# Changes to an antibody Fv against Bacillus cereus BC_4937

The target was the UPF0349 protein BC_4937 from Bacillus cereus.

Target sequence: MIKPLIEFCVGNLASGSQAALEKLEKDPNLDVMEYGCLGYCGICFEGPFALVNGEVVQGATVEELVNNVYEYLDENPMF

Starting Fv, with heavy (HC) and light (LC) chains each numbered sequentially: VH: EVQLVQSGAEVKKPGESLKISCKGSGYDFAQWSLGWVRQMPGKGLEWMGIIYVFYDVTRYSPSFQGQVTISADKSITTAYLQWSSLKASDTAMYYCARLRRDGNEVEYHWGQGTLVTVSS VL: DIVMTQTPLSSPVTLGQPASISCRSSQSLLDNKGRIRLYWLQQRPGQPPRLLIYEASNRASGVPDRFSGSGAGTDFTLKISRVEAEDVGVYYCMQSVQLPRTFGGGTKVEIK

The predicted pose of the binder on its target:
Amino acid sequence: MIKPLIEFCVGNLASGSQAALEKLEKDPNLDVMEYGCLGYCGICFEGPFALVNGEVVQGATVEELVNNVYEYLDENPMF
Amino acid sequence: EVQLVQSGAEVKKPGESLKISCKGSGYDFAQWSLGWVRQMPGKGLEWMGIIYVFYDVTRYSPSFQGQVTISADKSITTAYLQWSSLKASDTAMYYCARLRRDGNEVEYHWGQGTLVTVSS
Amino acid sequence: DIVMTQTPLSSPVTLGQPASISCRSSQSLLDNKGRIRLYWLQQRPGQPPRLLIYEASNRASGVPDRFSGSGAGTDFTLKISRVEAEDVGVYYCMQSVQLPRTFGGGTKVEIK
Repeated sequence: MIKPLIEFCVGNLASGSQAALEKLEKDPNLDVMEYGCLGYCGICFEGPFALVNGEVVQGATVEELVNNVYEYLDENPMF
Repeated sequence: EVQLVQSGAEVKKPGESLKISCKGSGYDFAQWSLGWVRQMPGKGLEWMGIIYVFYDVTRYSPSFQGQVTISADKSITTAYLQWSSLKASDTAMYYCARLRRDGNEVEYHWGQGTLVTVSS
Repeated sequence: DIVMTQTPLSSPVTLGQPASISCRSSQSLLDNKGRIRLYWLQQRPGQPPRLLIYEASNRASGVPDRFSGSGAGTDFTLKISRVEAEDVGVYYCMQSVQLPRTFGGGTKVEIK
């Protein structure tokens, strides 16, 4: 199966999302990549974010971002 | 047909360990998450936590963090809820449940419940 | 944590009359796809819960049309247009917009 792709931009990593990248990199089922610019400069100042298979996922904190990544990948389960 | 079948009722003493199970069938158990809910006698529902089975990632309600362990075994399509040392206050009905959106439809299933009674 | 407040705690209703249950959340339940992550569950005596309404207003499969859900923002309502004997039980609202998931305290519907 193709591993989900998690993409971070360096600017957002520098402003607070680095710990989220480090947590997600430990998961062998994910491909985690970083790039200089993902084209989402507007959201880079709003808080931690990543792209999950090309879709923007945000969190108010690193922990929320990581949780929201797994929620997105499980198609936002209700329990 | 999708089913979540839970293990049978338990009568235990304080300090004993316990592992109850929830066997999923009729869907791709290894792909999708499953949650646990507690209901104390005569009380409402409390969310305990979720396991994202494919990723083997668990998240707990703050009230249950460190109190229970949620796990799954993909090879036998079974999720578990485990205590290392039961307390009388753990006396409750425990449900496993799943609820997800599949396109324009929702898939939802509840186990039948496992009654755990902890008394001296 | 999102606090879910249900009222009333108990709703005794004459057969065939309407019932209305309120659920208020401490913050918005709207997700990033514009879906309202508010759910209504029914628990009949001695049974596991079952899903009645998903995403604030959609009836789950097999749920009679006398059940309806409405609301937006932080204020939600479940209505039973004509209460039947089989509707006796406890009703819960639940949010799934964030972890931890949280339930309302429940509303007991009973026939008086």

Nothing was measured in a lab: all structures were predicted, and each effect was judged from a model's score for the interface.

## HC V57->K + HC R101->K + LC S96->E

This triple mutant was far inferior to the starting design by the score. Originally, HC V57 lay against target Y70, LC S96 against target M78, and HC R101 grazed target E75 and M78. The mutant could not be placed with confidence, leaving no new contacts to read. Putting charges at two packing positions may have been costly, but no single change could be blamed.

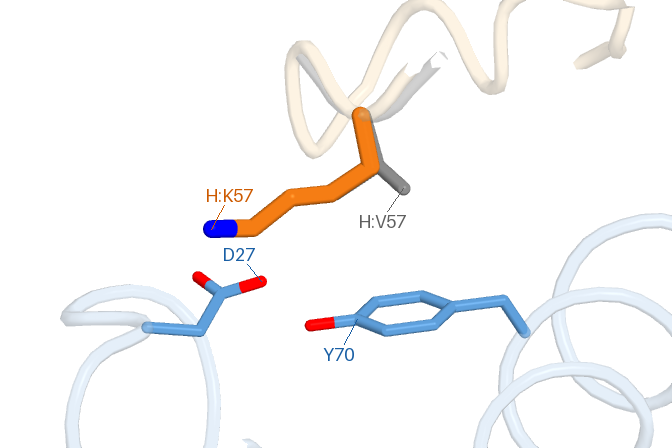
HC V57->K near target D27 and Y70, with the old side chain gray, the new one orange and target residues blue. These views use one predicted model apiece and draw its polar contacts as dashes; the text goes by what most predictions agree on, which may be fewer bonds.

## LC R101->L

Leucine at LC 101 was predicted to be strongly deleterious. The arginine had formed a salt bridge with target E71, hydrogen bonded to the backbone of target P77 and rested on target F79. Leucine can make neither polar interaction, which plausibly explained why no reliable complex emerged.

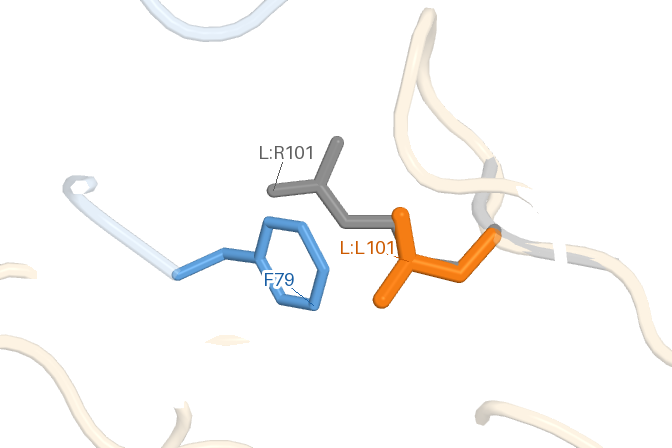
LC R101->L near target F79, with the old binder overlaid on the new pose.

## HC F54->T

By the score, the HC F54->T mutant was much inferior. The phenylalanine, in CDR-H2, had leaned on target N29, and with threonine the docking became uncertain. A short, branched side chain probably could not replace the broad face of the ring.

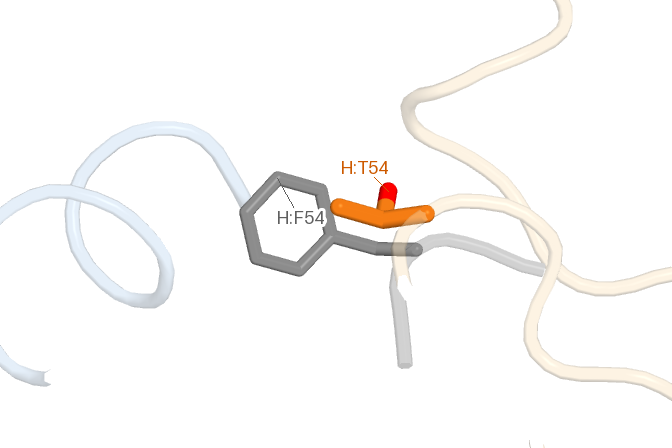
HC F54->T, with the old binder overlaid on the new pose and no target residue near enough to draw.

## HC Y52->K

A large deleterious effect was predicted for HC Y52->K. This CDR-H2 tyrosine had packed against target Y70, E71 and D74 and hydrogen bonded to E71. Lysine gave no trustworthy pose despite the acidic neighbors, suggesting that the site needed the ring's shape and hydroxyl more than a complementary charge.

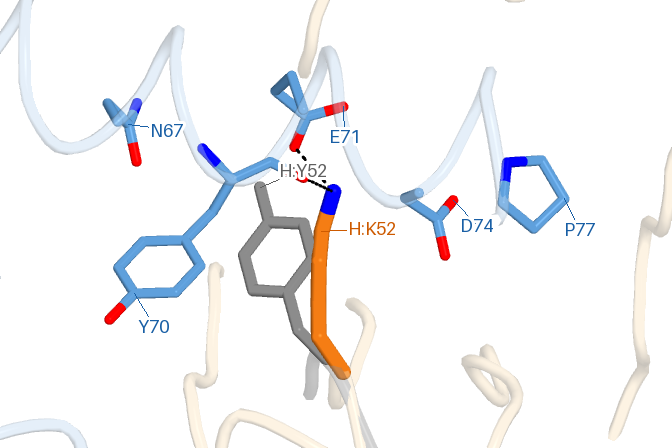
HC Y52->K among target N67, Y70, E71, D74 and P77.

## HC R100->Q

HC R100->Q was far superior by the score, and this mutant became the working design. The CDR-H3 arginine had formed a salt bridge with target E75, whereas glutamine made no lasting contact. The pose shifted, however: HC R101 gained a salt bridge with target E71, HC D102 met target P77, and LC N32 hydrogen bonded to the backbone of target V56. The benefit probably came from this rearrangement.

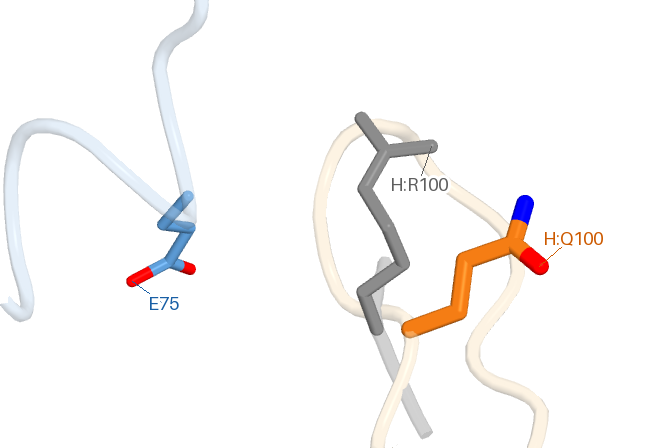
HC R100->Q near target E75.

## HC W32->R + HC Y55->N + LC L99->Y

Together, these changes were predicted to be strongly deleterious. In the working design, HC W32 touched target D74 and P77, HC Y55 covered target N29, L30, Y70 and L73, and LC L99 met target N67 and E71. The mutant's placement was unreliable. Removing a ring from the partly hydrophobic patch under HC Y55 was one plausible cause, though it was not tested alone.

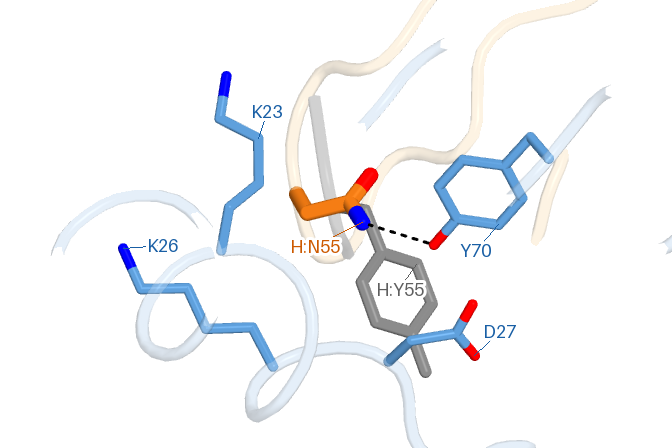
HC Y55->N with target K23, K26, D27 and Y70, the old binder overlaid on the new pose.

## HC Y52->N + HC R59->Q + LC R101->H

The score put this mutant far below the working design. HC Y52 had hydrogen bonded to target E71, LC R101 had formed a salt bridge with the same glutamate, and HC R59 had hydrogen bonded to target N67. No dependable complex was obtained. All three replacements were shorter and may have failed to reach the target helix.

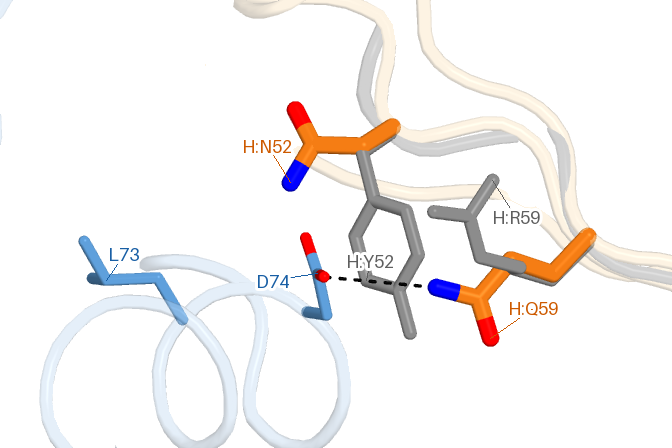
HC Y52->N + HC R59->Q with target L73 and D74, the old binder overlaid on the new pose.

## HC D28->N + HC W32->R + HC E107->D

This combination was predicted to be slightly beneficial, and all three changes were carried forward. In CDR-H1, HC R32 kept the tryptophan's contact with target P77 but lost that with target D74. HC 28 and HC 107 had no steady target contact before or after. The contacts did not explain the gain, although a more positive binder might suit this acidic surface.

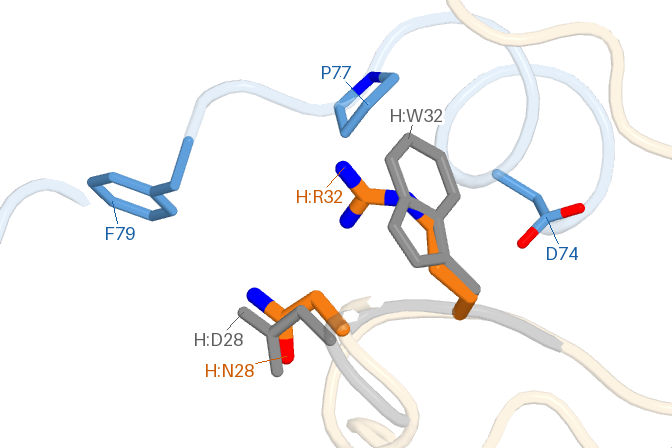
HC W32->R + HC D28->N with target D74, P77 and F79.

## HC V53->I + LC N32->F

The pair was predicted to be neutral and was not kept. LC F32 exchanged the asparagine's hydrogen bond to the target V56 backbone for packing against target V57, Q58 and N68, while HC 53 stayed out of steady contact. LC K33 took over the backbone bond but lost its salt bridge to target E55, and HC R101 lost its bridge to target E71. Gains and losses seemed to cancel.

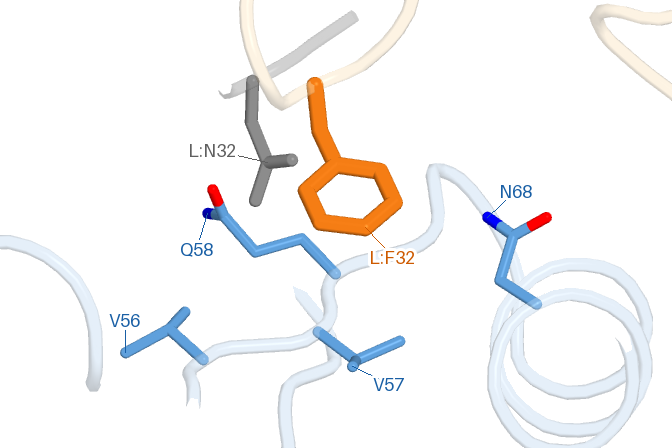
LC N32->F beside target V56, V57, Q58 and N68.

## HC R32->W + HC V53->I + LC Q98->R

This mutant was inferior by the score. LC Q98 had only grazed target E64, and arginine formed a salt bridge there. HC W32 met target P77 as the arginine had, and HC I53 made no steady contact. Elsewhere, HC Q31 gained contacts with target P77 and F79, while HC D102 left target P77 and LC N32 lost its bond to target V56. The added salt bridge was evidently not enough, but the source of the loss was unclear.

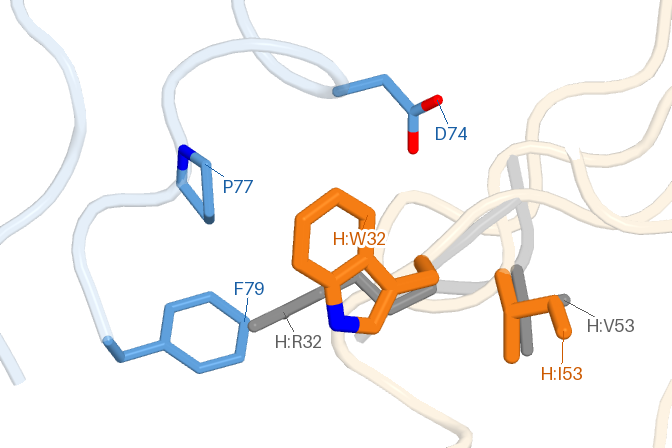
HC R32->W + HC V53->I with target D74, P77 and F79.

## HC R32->W + HC R101->S

The prediction for this pair was strongly deleterious. HC 32 still touched target P77. HC R101 had bridged to target E71 and packed against target E75, but serine scarcely reached E75. HC F54 also came away from target N29, and LC N32 from target V56. Losing a large CDR-H3 side chain may have loosened the wider interface, though the tryptophan could have contributed.

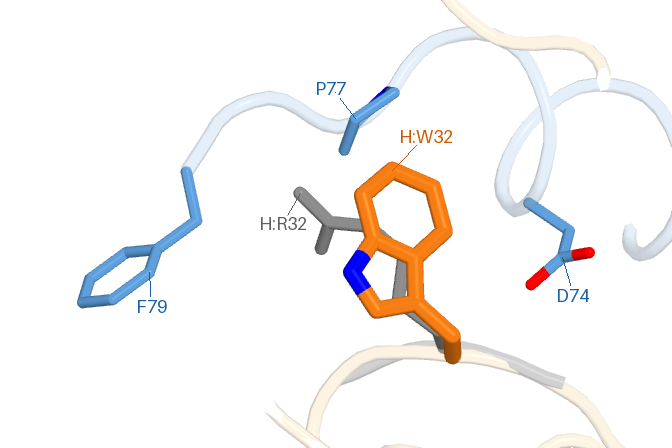
HC R32->W with target D74, P77 and F79.

## HC R32->Y + LC K33->R

Slightly superior by the score, this mutant became the working design. HC Y32 kept the contact with target P77. In CDR-L1, LC R33 retained the lysine's salt bridge to target E55, adding a hydrogen bond to the target V56 backbone and packing against target Y72. HC R101 also gained a bridge to target D74. Arginine's flat group, with several hydrogen bond donors, plausibly suited LC 33, but neither change was isolated.

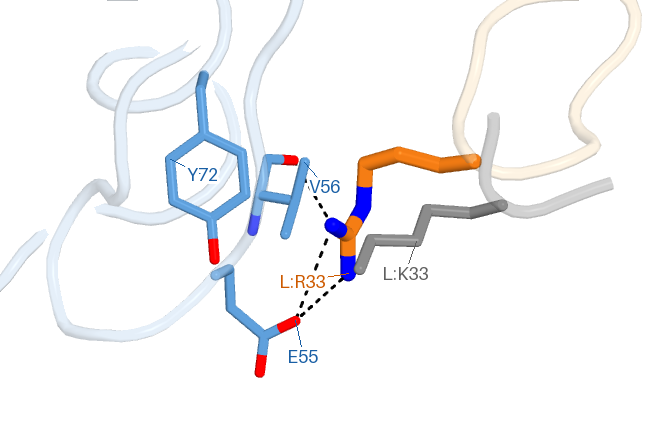
LC K33->R beside target E55, V56 and Y72.

## HC Y32->L

HC Y32->L was predicted to be neutral, so tyrosine stayed. Leucine rested on target P77 just as the ring had, suggesting that this contact did not require an aromatic residue. Target D74 switched its salt bridge from HC R101 to HC R98.

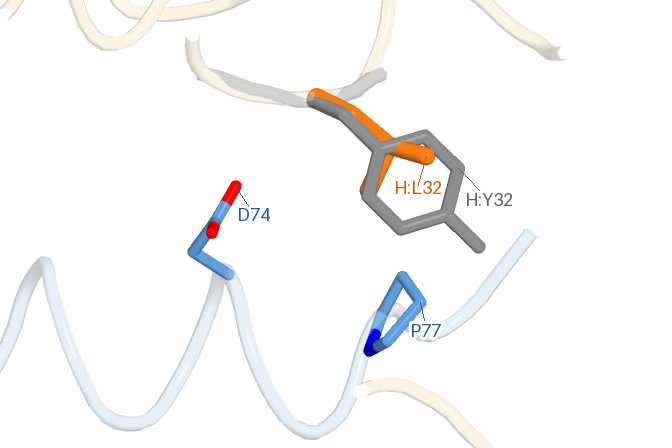
HC Y32->L near target D74 and P77.

## LC L99->T

Threonine at LC 99 proved far inferior by the score. The CDR-L3 leucine had packed against target N67, and threonine kept that contact and added a hydrogen bond. However, HC R59 lost its own bond to target N67, and salt bridges around target D74 and E75 were reshuffled. A small polar residue may have disturbed a network that leucine supported without competing for hydrogen bonds.

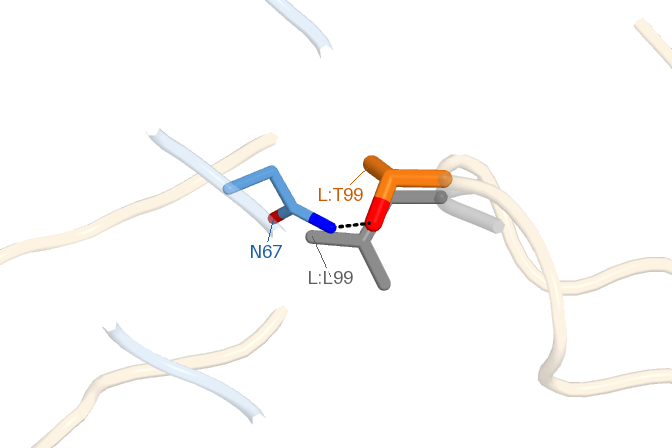
LC L99->T beside target N67.

## HC Y32->W + LC R33->K

Restoring these two starting residues was predicted to be deleterious. HC W32 touched target D74 as well as P77, while HC R101 lost its bridge to D74. LC K33 held target E55 but gave up the arginine's contacts with target V56 and Y72. This fit a preference for arginine at LC 33, without excluding a cost from tryptophan.

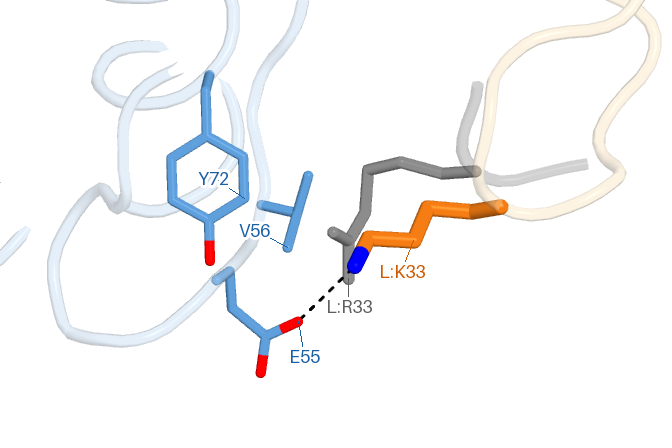
LC R33->K beside target E55, V56 and Y72.

## LC V97->L

LC V97->L was equivalent by the score and was not adopted. Both side chains only brushed target N68, so this CDR-L3 position seemed peripheral. LC R33 lost its packing against target Y72 at no evident cost.

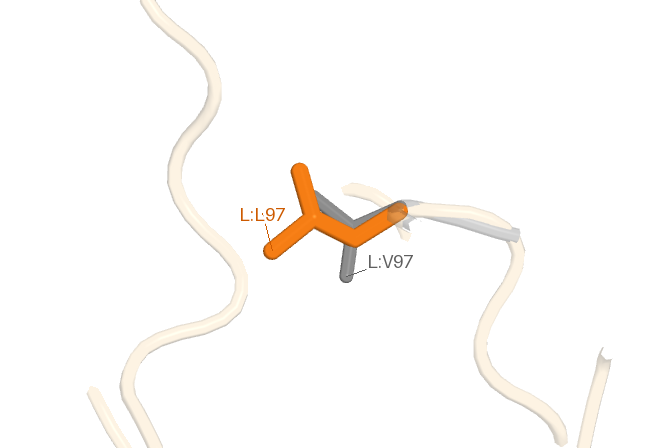
LC V97->L, with no target residue near enough to draw.

## LC R33->L + LC R101->K

This double mutant scored as inferior to the working design. LC L33 hardly reached target E55, losing the arginine's salt bridge and its contacts with target V56 and Y72. LC K101 preserved the bridge to target E71, although HC R101 lost its bridges to target E71 and D74. The missing polar contacts at LC 33 were a likely contributor, but the lysine could not be cleared.

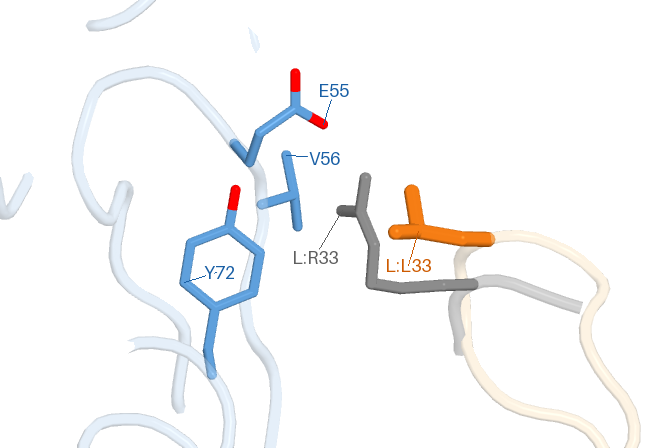
LC R33->L with target E55, V56 and Y72.

## HC R101->Y

A neutral effect was predicted for HC R101->Y, and arginine was retained. Tyrosine gave up the salt bridges to target E71 and D74 but still lay against target E75. Set beside the earlier serine-containing mutant, this suggested that bulk might matter more than charge here.

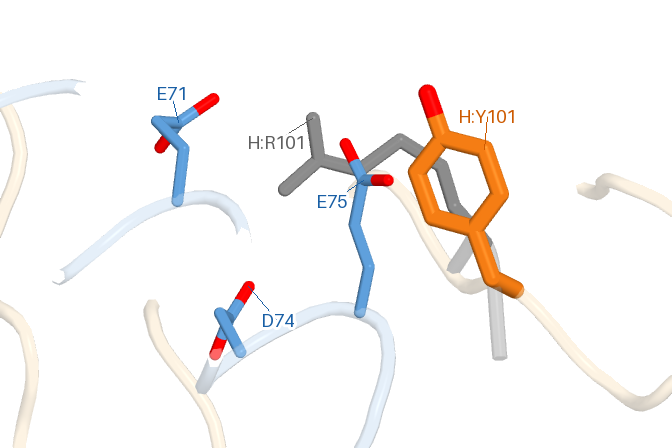
HC R101->Y near target E71, D74 and E75.

## HC Q100->R + LC R33->L + LC Q98->K

These three changes were predicted to be deleterious. HC R100, like the glutamine, had no steady target partner. LC L33 kept only the packing against target Y72, losing target E55 and V56, while LC K98 replaced a hydrogen bond to target E64 with a salt bridge. HC Q31 and HC Y32 left target P77, and HC R101 lost its bridge to target E71. The new ion pair apparently did not offset these losses, which could not be assigned to one change.

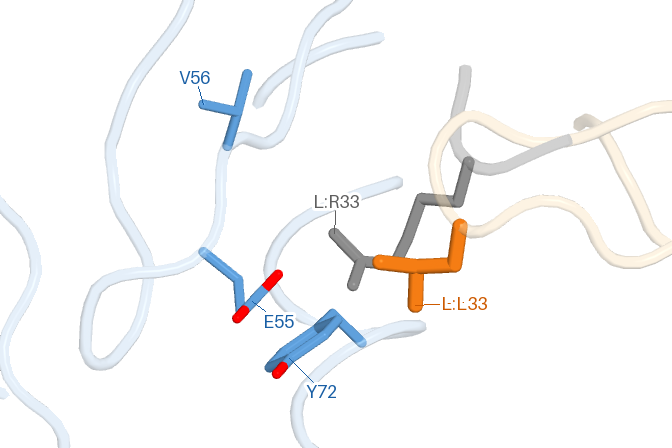
LC R33->L near target E55, V56 and Y72.

## The final design and what the target favored

The best design came from the HC R32->Y + LC K33->R mutant. Relative to the start, it carried HC D28->N + HC W32->Y + HC R100->Q + HC E107->D + LC K33->R. It was far superior to the starting design by the score, and its interface was predicted with moderate confidence.

Final sequences: VH: EVQLVQSGAEVKKPGESLKISCKGSGYNFAQYSLGWVRQMPGKGLEWMGIIYVFYDVTRYSPSFQGQVTISADKSITTAYLQWSSLKASDTAMYYCARLQRDGNEVDYHWGQGTLVTVSS VL: DIVMTQTPLSSPVTLGQPASISCRSSQSLLDNRGRIRLYWLQQRPGQPPRLLIYEASNRASGVPDRFSGSGAGTDFTLKISRVEAEDVGVYYCMQSVQLPRTFGGGTKVEIK

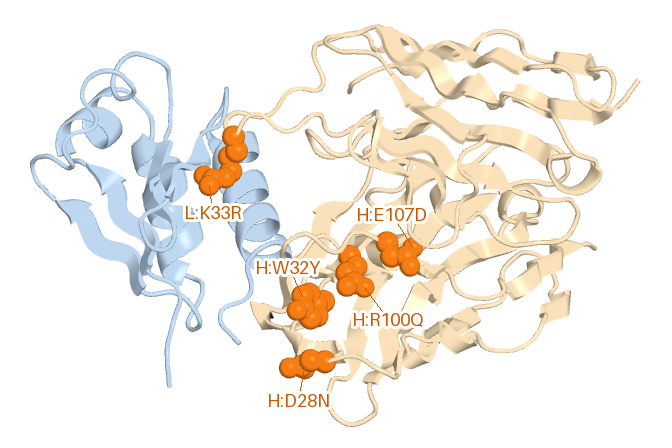
The whole final complex, with the target pale blue, the binder pale orange and side chains that differ from the start as orange spheres.

The predictions favored an aromatic CDR-H2, with HC Y52 against target Y70, E71 and D74, HC F54 on target N29, and HC Y55 over target N29, L30, Y70 and L73. In CDR-L3, they favored leucine at LC 99 against target N67 and arginine at LC 101 paired with target E71. Single changes supported each of these except HC Y55.

Around this core, basic residues met the target's acids: LC R33 reached target E55, and LC R35 and LC R37 reached target E75. Positive charge was not favored everywhere, since the one large gain came from glutamine replacing arginine at HC 100. HC 101 accepted arginine or tyrosine, and HC 32 accepted tyrosine or leucine against target P77.

The predictions argued against trading the CDR-H2 rings for small or charged side chains, and against threonine at LC 99 or leucine at LC 101. Less certainly, because they came with other changes, tryptophan at HC 32, serine at HC 101, leucine at LC 33 and a basic residue at LC 98 were also disfavored.